Q: The target is the RNA-binding protein KhpA from the Terrabacteria group, with this sequence: MKELVEYLAKSLVSQPDAVVVTEEQRGETRVYRVSVHPSDTGKVIGRHGRIAKAIRSVVSAAAHRENQQVVVDIEA

The starting nanobody, numbered sequentially like the target, is: QVQLVESGGGLVQAGGSLRLSCAASGLTFSNYILGWFRQAPGKEREFVAAISLSGRTYYADSVKGRFTISRDNSKNTQYLQMNSLKPEDTAVYYCAASTFGGYGDDDAYAYWGQGTQVTVSS

Modelled complex:
């Protein structure tokens, strides 16, 4: 899962080498924190992004398959 | 069954303040990215504010410095404090929750409230 989130995030941004993904278990919820370069902030908070929709679809499918709640929290 | 319920809307004079609340049942807000959106008649729904799991906040430029989003995880509730209100802030305000950090993208939010009307008179 972490590698998939990392791959998708690196595909979204202008500075893929600045992408850092960390993983934390919060009770029943797995949290992935994605850090991106500040210049990429608009790509992660932008309206109607195709890439944001793709990440949400993948995260939702993985959460369902693993019977695990997953959250992706993207920070710039 | 997930339900988000907004409250605190109403009529206020320009320059006034309102505090919106959004209470959740069927999900635990501390595990979600939370947001507020608004829609004025004849306009597209637009982003207002969001708060991440770590507490970082994001605002639309039109409300920055006037609005403050917060959450109280012990009450499973989020808030939008609206100060220095203008007639152009008149809209139906929606709370929303997401498992994903597309903060300004309404497609990223899986759960939505029914909305509360805010009307700012001149």
């Amino acid at each position: 899962m972490k590698e998939l989130v990392e791959y998708l995030a690196k595909s979204l941004v202008s500075q893929p080498d600045a992408v850092v993904v960390t993983e934390e278990q919060r009770g029943e919820t797995r949290v992935y924190r994605v850090s991106v370069h500040p210049s990429d902030t608009g790509k992660v908070i932008g309206r109607h992004g195709r890439i944001a929709k793709a990440i949400r679809s993948v995260v939702s499918a993985a959460a369902h398959r693993e019977n695990q709640q997953v959250v992706v929290d993207i920070e710039a | 069954q997930v339900q988000l319920v907004e409250s605190g809307g109403g009529l206020v004079q320009a320059g006034g303040s309102l505090r919106l609340s959004c209470a959740a049942s069927g999900l635990t807000f501390s595990n979600y990215i939370l947001g507020w959106f608004r829609q004025a008649p004849g306009k597209e729904r637009e982003f207002v504010a969001a708060i991440s799991l770590s507490g970082r906040t994001y605002y639309a430029d039109s409300v920055k410095g006037r609005f403050t989003i917060s959450r109280d995880n012990s009450k499973n509730t989020q808030y939008l404090q609206m100060n220095s209100l203008k007639p152009e802030d008149t809209a139906v305000y929606y709370c929303a929750a997401s498992t994903f950090g597309g903060y300004g993208d309404d497609d990223a939010y899986a759960y939505w409230g029914q909305g509360t009307q805010v009307t700012v008179s001149s």

A: All structures and outcomes here are computed predictions, not binding measurements.

Q: What happens with F100I, G102D, D105N and D107G in the binder's CDR3?

A: This candidate is predicted to bind far more weakly. Binder Phe100 originally rests against target Ile55, Val72 and Ile74, and Asp105 against target Arg47. With no reliable pose for the candidate, the cause is unclear. The parent sequence, meaning the best design so far, remains the starting one.

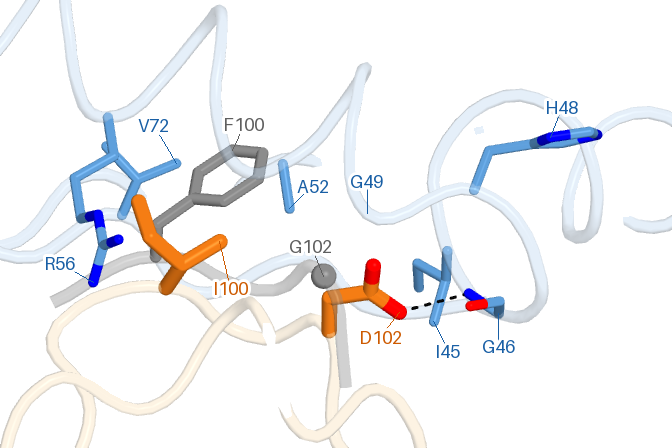
F100I and G102D near target Ile45, Ala52 and Val72, with old side chains gray, new ones orange and target residues blue. The close-ups each come from a single predicted structure, whose polar contacts are dashed; some don't hold up in repeat predictions, and the text doesn't count them.

Q: What about L53V in CDR2 with G102L in CDR3?

A: The pair makes a far better predicted binder and becomes the parent sequence. Binder Gly102 only grazes target Val44, whereas leucine packs against target Leu12, His48 and Ala52. Binder Val53 gives up target Val31 but keeps Val71 and the backbone hydrogen bond to Asp73. The added nonpolar packing plausibly outweighs lost bonds to target Glu75, though neither substitution is tested alone.

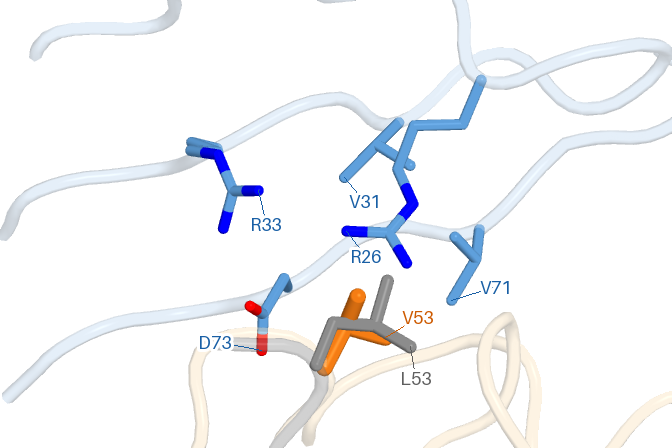
L53V beside target Val31, Val71 and Asp73.

Q: How do I33F in CDR1 and A110R in CDR3 fare?

A: They are predicted to be very damaging and are dropped. In the parent, binder Ile33 touches target Val71, and Ala110 touches target Arg56. No dependable pose emerges, but a ring might crowd the first site, and two arginines might repel at the second.

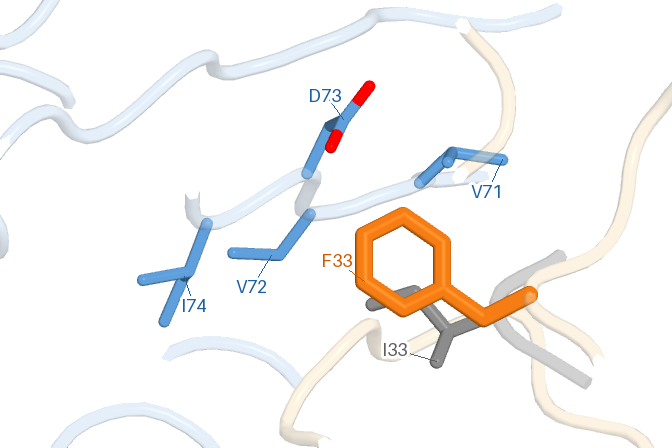
I33F beside target Val71 and Asp73.

Q: And Y103L with D107L, both in CDR3?

A: The candidate is predicted to bind more weakly, so the parent stays. Binder Tyr103 packs on target Val44 and Ile74 and hydrogen-bonds to the Ile74 backbone. Leucine, lacking the hydroxyl and the reach, trades Ile74 for Ile45. Binder Leu107 also loses aspartate's backbone hydrogen bond with target Arg56. Either loss could matter.

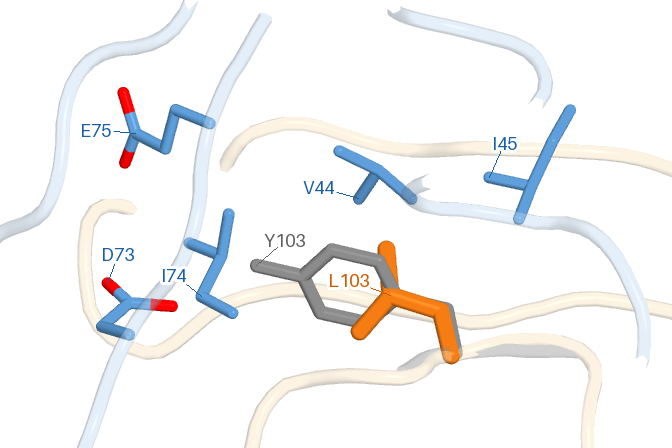
Y103L among target Val44, Ile45 and Ile74.

Q: What do A108V and A110D do in CDR3?

A: They are predicted to be tolerated, with no clear gain, and the parent is unchanged. Binder Val108 packs on target Ala52, which alanine only brushes, and Asp110 forms a salt bridge with target Arg56. Binder Phe100 meanwhile loses target Leu8, which may offset these additions.

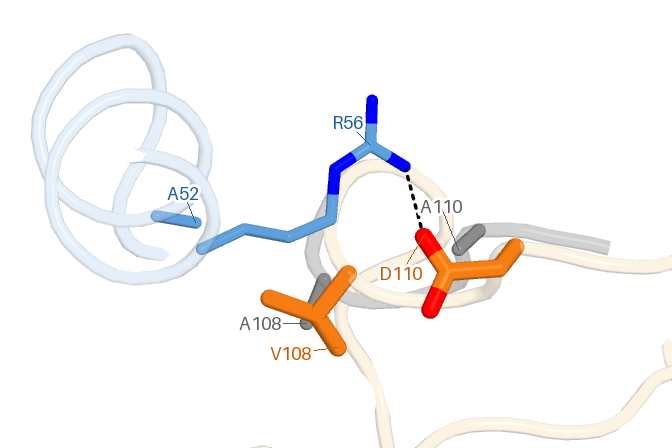
A108V and A110D beside target Ala52 and Arg56.

Q: What comes of S30K and I33M in CDR1?

A: This is a much poorer predicted binder and is set aside. Binder position 30 scarcely reaches target Arg26 as either residue. Flexible Met33 holds no steady contact where branched isoleucine packs on target Val71, making it the likelier cause.

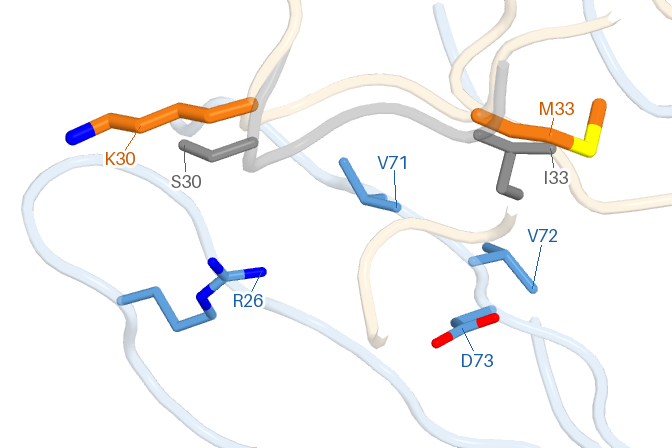
I33M and S30K near target Arg26 and Val71.

Q: How about N31Y in CDR1 and Y58K in CDR2?

A: Together they are predicted to be very harmful, and neither is kept. In the parent, binder Asn31 lies against target Thr29, and Tyr58 against target Ile45. Lysine may suit that nonpolar neighbor poorly, but the candidate's pose is too uncertain to tell.

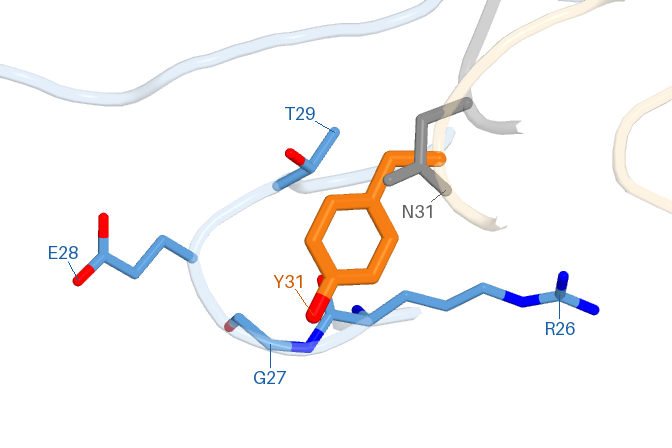
N31Y near target Arg26 and Thr29.

Q: Suppose A108V and A110D return, alongside S52N and Y58F in CDR2?

A: That combination is predicted to bind more tightly and becomes the parent sequence. Binder Asn52 reaches farther than serine, packing on target Asp73 and hydrogen-bonding to Glu75, while Phe58 eases away from target Ile45. Binder Val108 and Asp110 again engage target Ala52 and Arg56. Since those two made little difference by themselves, the CDR2 pair probably tips the balance.

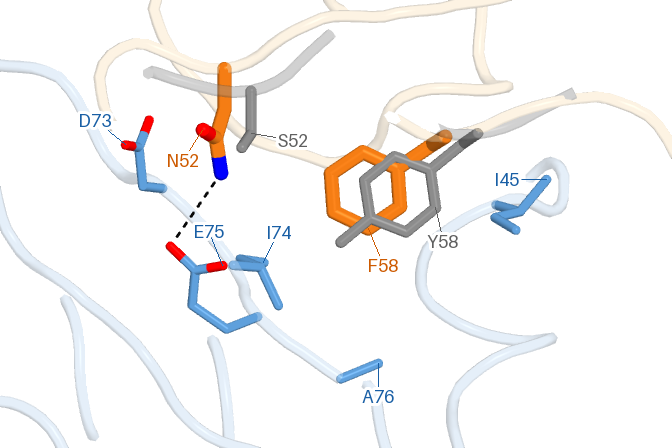
Y58F and S52N near target Ile45, Asp73 and Glu75.

Q: What follows from L102Q and G104I in CDR3?

A: Binding is predicted to be much weaker, so the parent stands. Polar Gln102 on the binder leaves leucine's site at target Leu12, His48 and Ala52 for Ile45 and Gly46. Binder Ile104 loses glycine's backbone hydrogen bond with target Ile45. The vacated site may prefer a hydrophobic side chain.

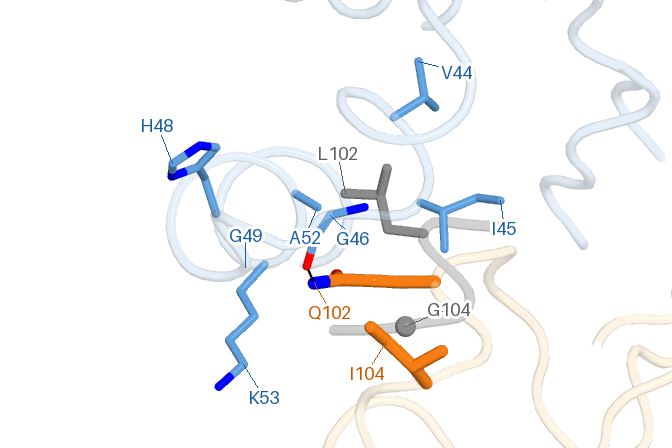
L102Q and G104I near target Ile45, Gly46, His48 and Ala52.

Q: And N52G with R56S in CDR2?

A: These are predicted to be highly damaging and are discarded. Binder Asn52 and Arg56 both hold target Glu75, by a hydrogen bond and a salt bridge respectively. The smaller replacements keep neither, and packing on target Asp73 fades, which likely loosens CDR2.

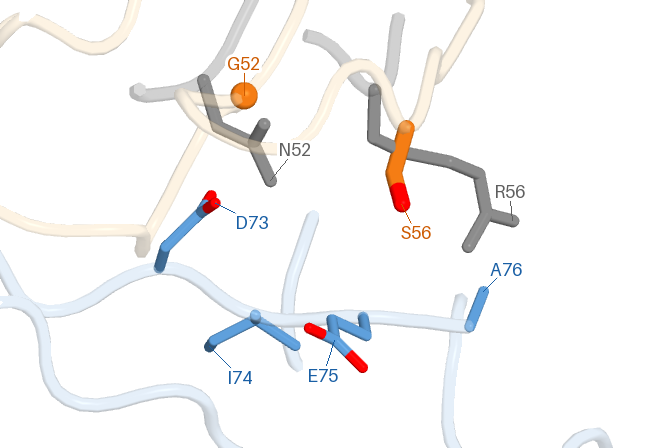
N52G and R56S beside target Asp73 and Glu75.

Q: What if N52S, V53L, F58Y and V108A restore four starting residues?

A: The result is a far poorer predicted binder, so the parent is retained. Binder Leu53 regains target Val31, and Tyr58 regains Ile45. However, the bond from binder position 52 to target Glu75 goes, as do packing from position 108 on Ala52 and Ser54's bond to target Arg33. The earlier substitutions appear to matter as a group.

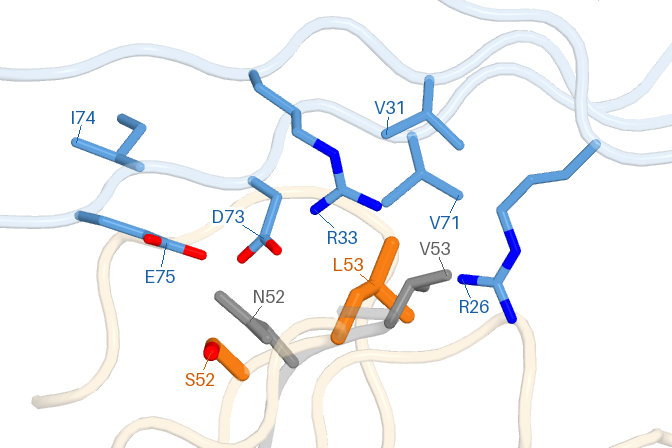
V53L and N52S near target Val31, Asp73 and Glu75.

Q: How do F100I and D105N behave as a pair?

A: They are predicted to be harmful and are not adopted. Binder Phe100 fills a hydrophobic patch of target Leu12, Ile55, Val59, Val72 and Ile74, while isoleucine sits by Ala52, Lys53 and Arg56 in a shifted pose. Binder Asn105 loses aspartate's hydrogen bonds to the target backbone at His48 and Gly49, whose amides may favor a negative charge.

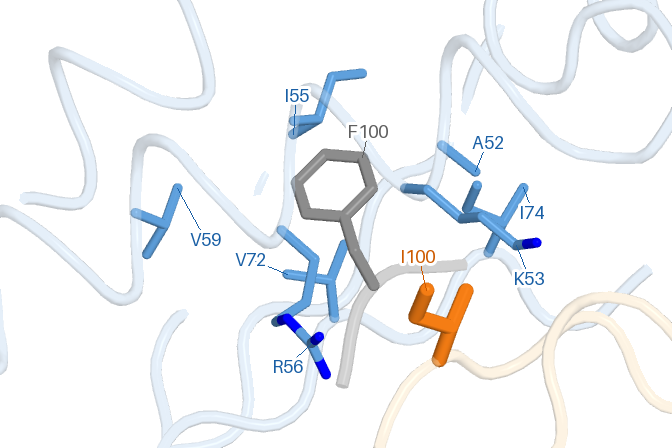
F100I among target Ile55, Arg56, Val59 and Val72.

Q: What about S54R in CDR2 with G104A in CDR3?

A: This candidate is predicted to bind more weakly, leaving the parent in place. Binder Arg54 gains salt bridges to target Glu24 and Glu75, but puts positive charge beside target Arg33, serine's former hydrogen-bond partner. Binder Ala104 keeps the backbone bond to target Ile45, yet neighboring Tyr103 loses Val44. Repulsion or a displaced loop could explain the decline.

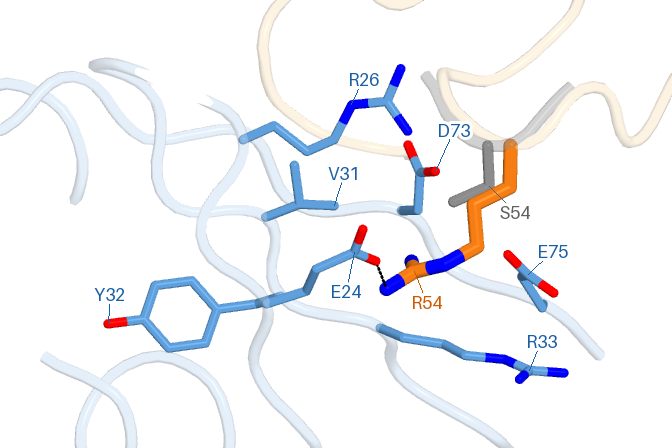
S54R among target Glu24, Arg33 and Glu75.

Q: How does Y32L in CDR1 do with L102I, Y103L and D107A in CDR3?

A: The set is predicted to be strongly damaging and is dropped. Binder Ile102 misses target Leu12, Leu103 loses target Val44 and Ile74, and Ala107 loses the backbone bond with target Arg56. Binder Tyr32 has little contact to lose, so CDR3 is the likelier source.

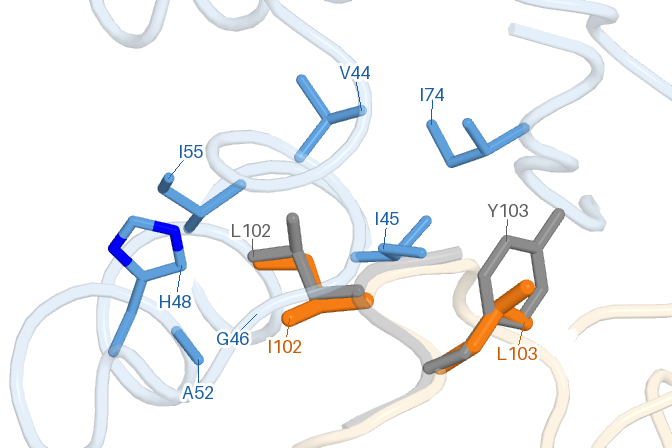
L102I and Y103L near target Val44, Ile45, His48 and Ile74.

Q: And R56D in CDR2 with D107S in CDR3?

A: The pair is predicted to be advantageous and forms the new parent sequence. Binder Ser107 packs on target Lys53 and keeps the backbone bond with target Arg56, while binder Phe58 gains target Ala76. Binder Asp56 gives up arginine's salt bridge to target Glu75, so that bridge seems dispensable. The contacts do not fully explain the gain.

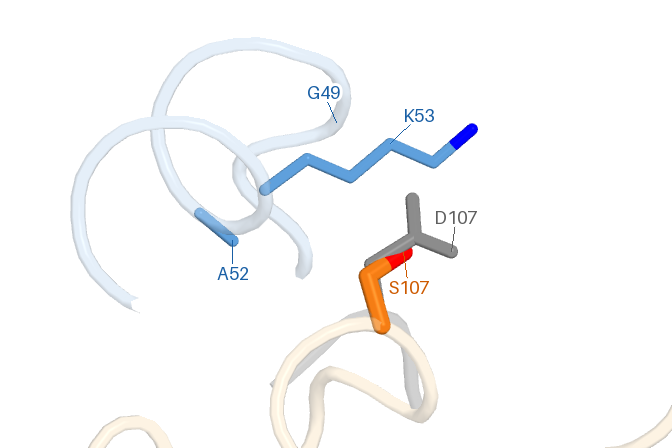
D107S near target Gly49, Ala52 and Lys53.

Q: What is the effect of D56T, F100T, G104L and S107D?

A: The candidate is predicted to bind much more weakly and is not kept. Binder Thr100 hardly reaches target Ile55, Val59 and Val72, probably being too small and polar to replace the ring. Binder Leu104 packs on target Ile45 and Gly46, but Leu102 loses target Leu12. Contacts at binder positions 56 and 107 change little.

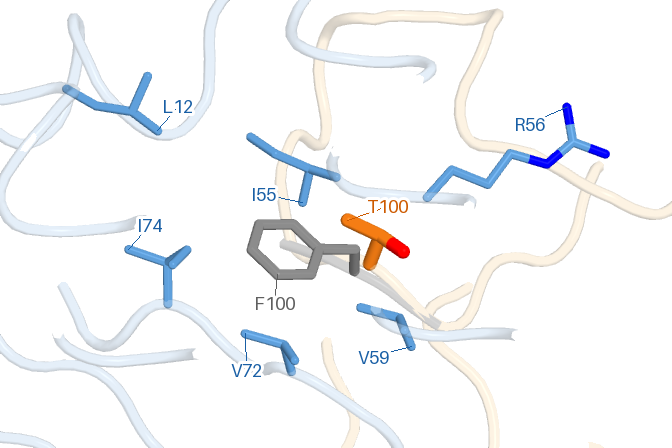
F100T facing target Ile55, Val59 and Val72.

Q: What about Y32F, V53A, Y103K and D110S, spread across the three loops?

A: They give a much poorer predicted binder, and the parent stays. They alter binder side chains that meet target Gln69, Val71, Ile74 and Arg56, respectively. Lost packing and a lost salt bridge could contribute, but there is no trustworthy pose to check.

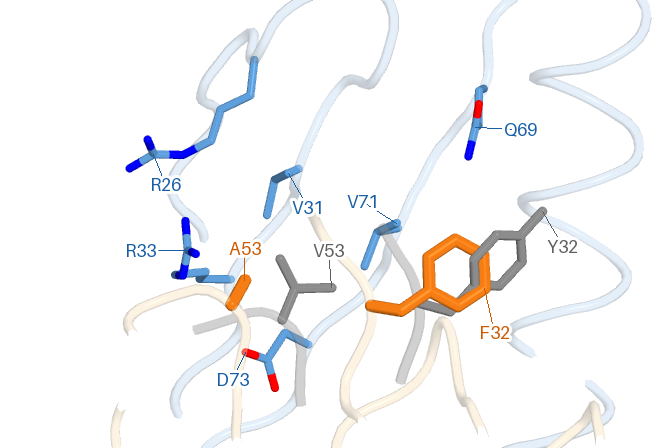
V53A and Y32F near target Arg26, Gln69 and Val71.

Q: And N31G, I33W, S54W and D105E?

A: These are predicted to be severely harmful and are left out. In the parent, binder Asn31 hydrogen-bonds to target Thr29, Ile33 packs on Val71, Ser54 bonds to Arg33 and Asp73, and Asp105 grips the His48 and Gly49 backbone. Two tryptophans may not fit, though no convincing pose is available to show it.

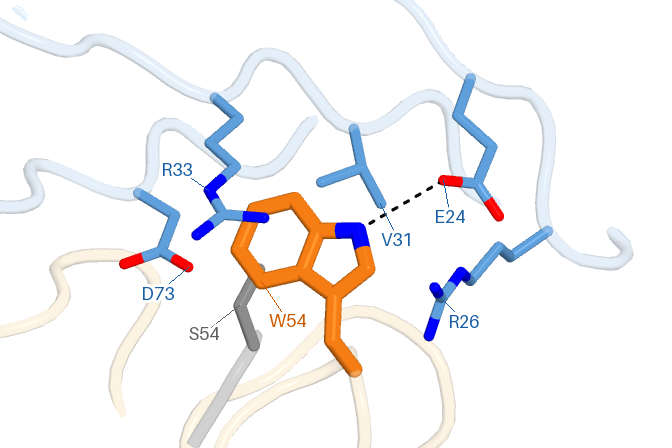
S54W near target Arg26, Arg33 and Asp73.

Q: What happens with S107D and D110A in CDR3?

A: Much weaker binding is predicted, so both are rejected. Binder Ala110 cannot form the salt bridge to target Arg56, Asp107 lacks serine's packing on target Lys53, and Asp105 loses its bond to target Gly49. These losses plausibly add up.

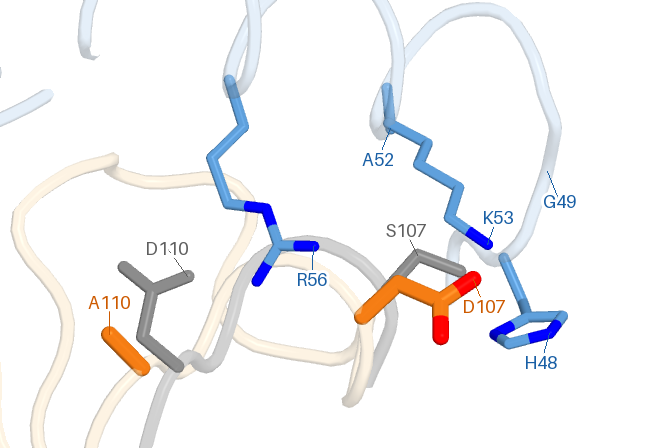
S107D and D110A near target Gly49, Lys53 and Arg56.

Q: Which design is best overall?

A: It carries S52N, L53V, R56D, Y58F, G102L, D107S, A108V and A110D, and is a far better predicted binder than the start, with a confidently modelled interface. Its sequence is: QVQLVESGGGLVQAGGSLRLSCAASGLTFSNYILGWFRQAPGKEREFVAAINVSGDTFYADSVKGRFTISRDNSKNTQYLQMNSLKPEDTAVYYCAASTFGLYGDDSVYDYWGQGTQVTVSS

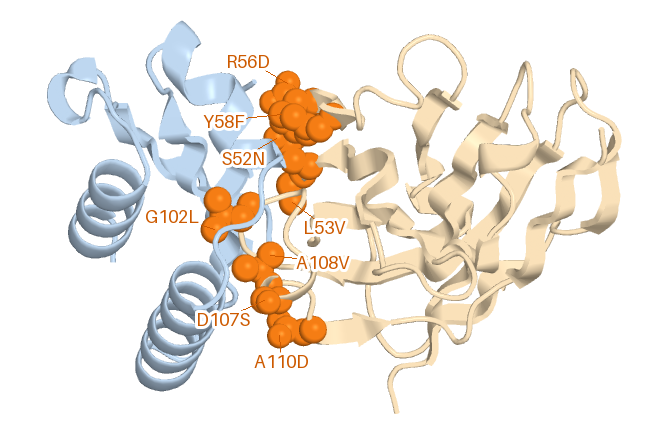
The whole final complex, with the target pale blue, the binder pale orange and side chains that differ from the start as orange spheres.

Q: What does this target want from a binder?

A: The predictions favor a CDR3 that pairs its backbone with target Val72, through binder Thr99 and Gly101, and supplies three large side chains. Binder Phe100 covers target Ile55, Val59 and Val72, Leu102 meets Leu12, His48 and Ala52, and Tyr103 spans Val44 and Ile74. Acidic residues suit the basic surface nearby, with binder Asp105 and Asp106 at target Arg47 and binder Asp110 at target Arg56. Compact Ser107 and Val108 on the binder fit against the target helix.

Along the target's strands, the predictions favor branched Ile33 and Val53 on the binder against target Val71, and small polar Asn52 and Ser54 around target Asp73. Although substitutions come in groups, which blurs individual effects, the poorer candidates suggest avoiding smaller residues at binder position 100, polar ones at 102, loss of the tyrosine at 103 or the glycine at 104, bulk at 33 or 54, and positive charge facing target Arg33 or Arg56.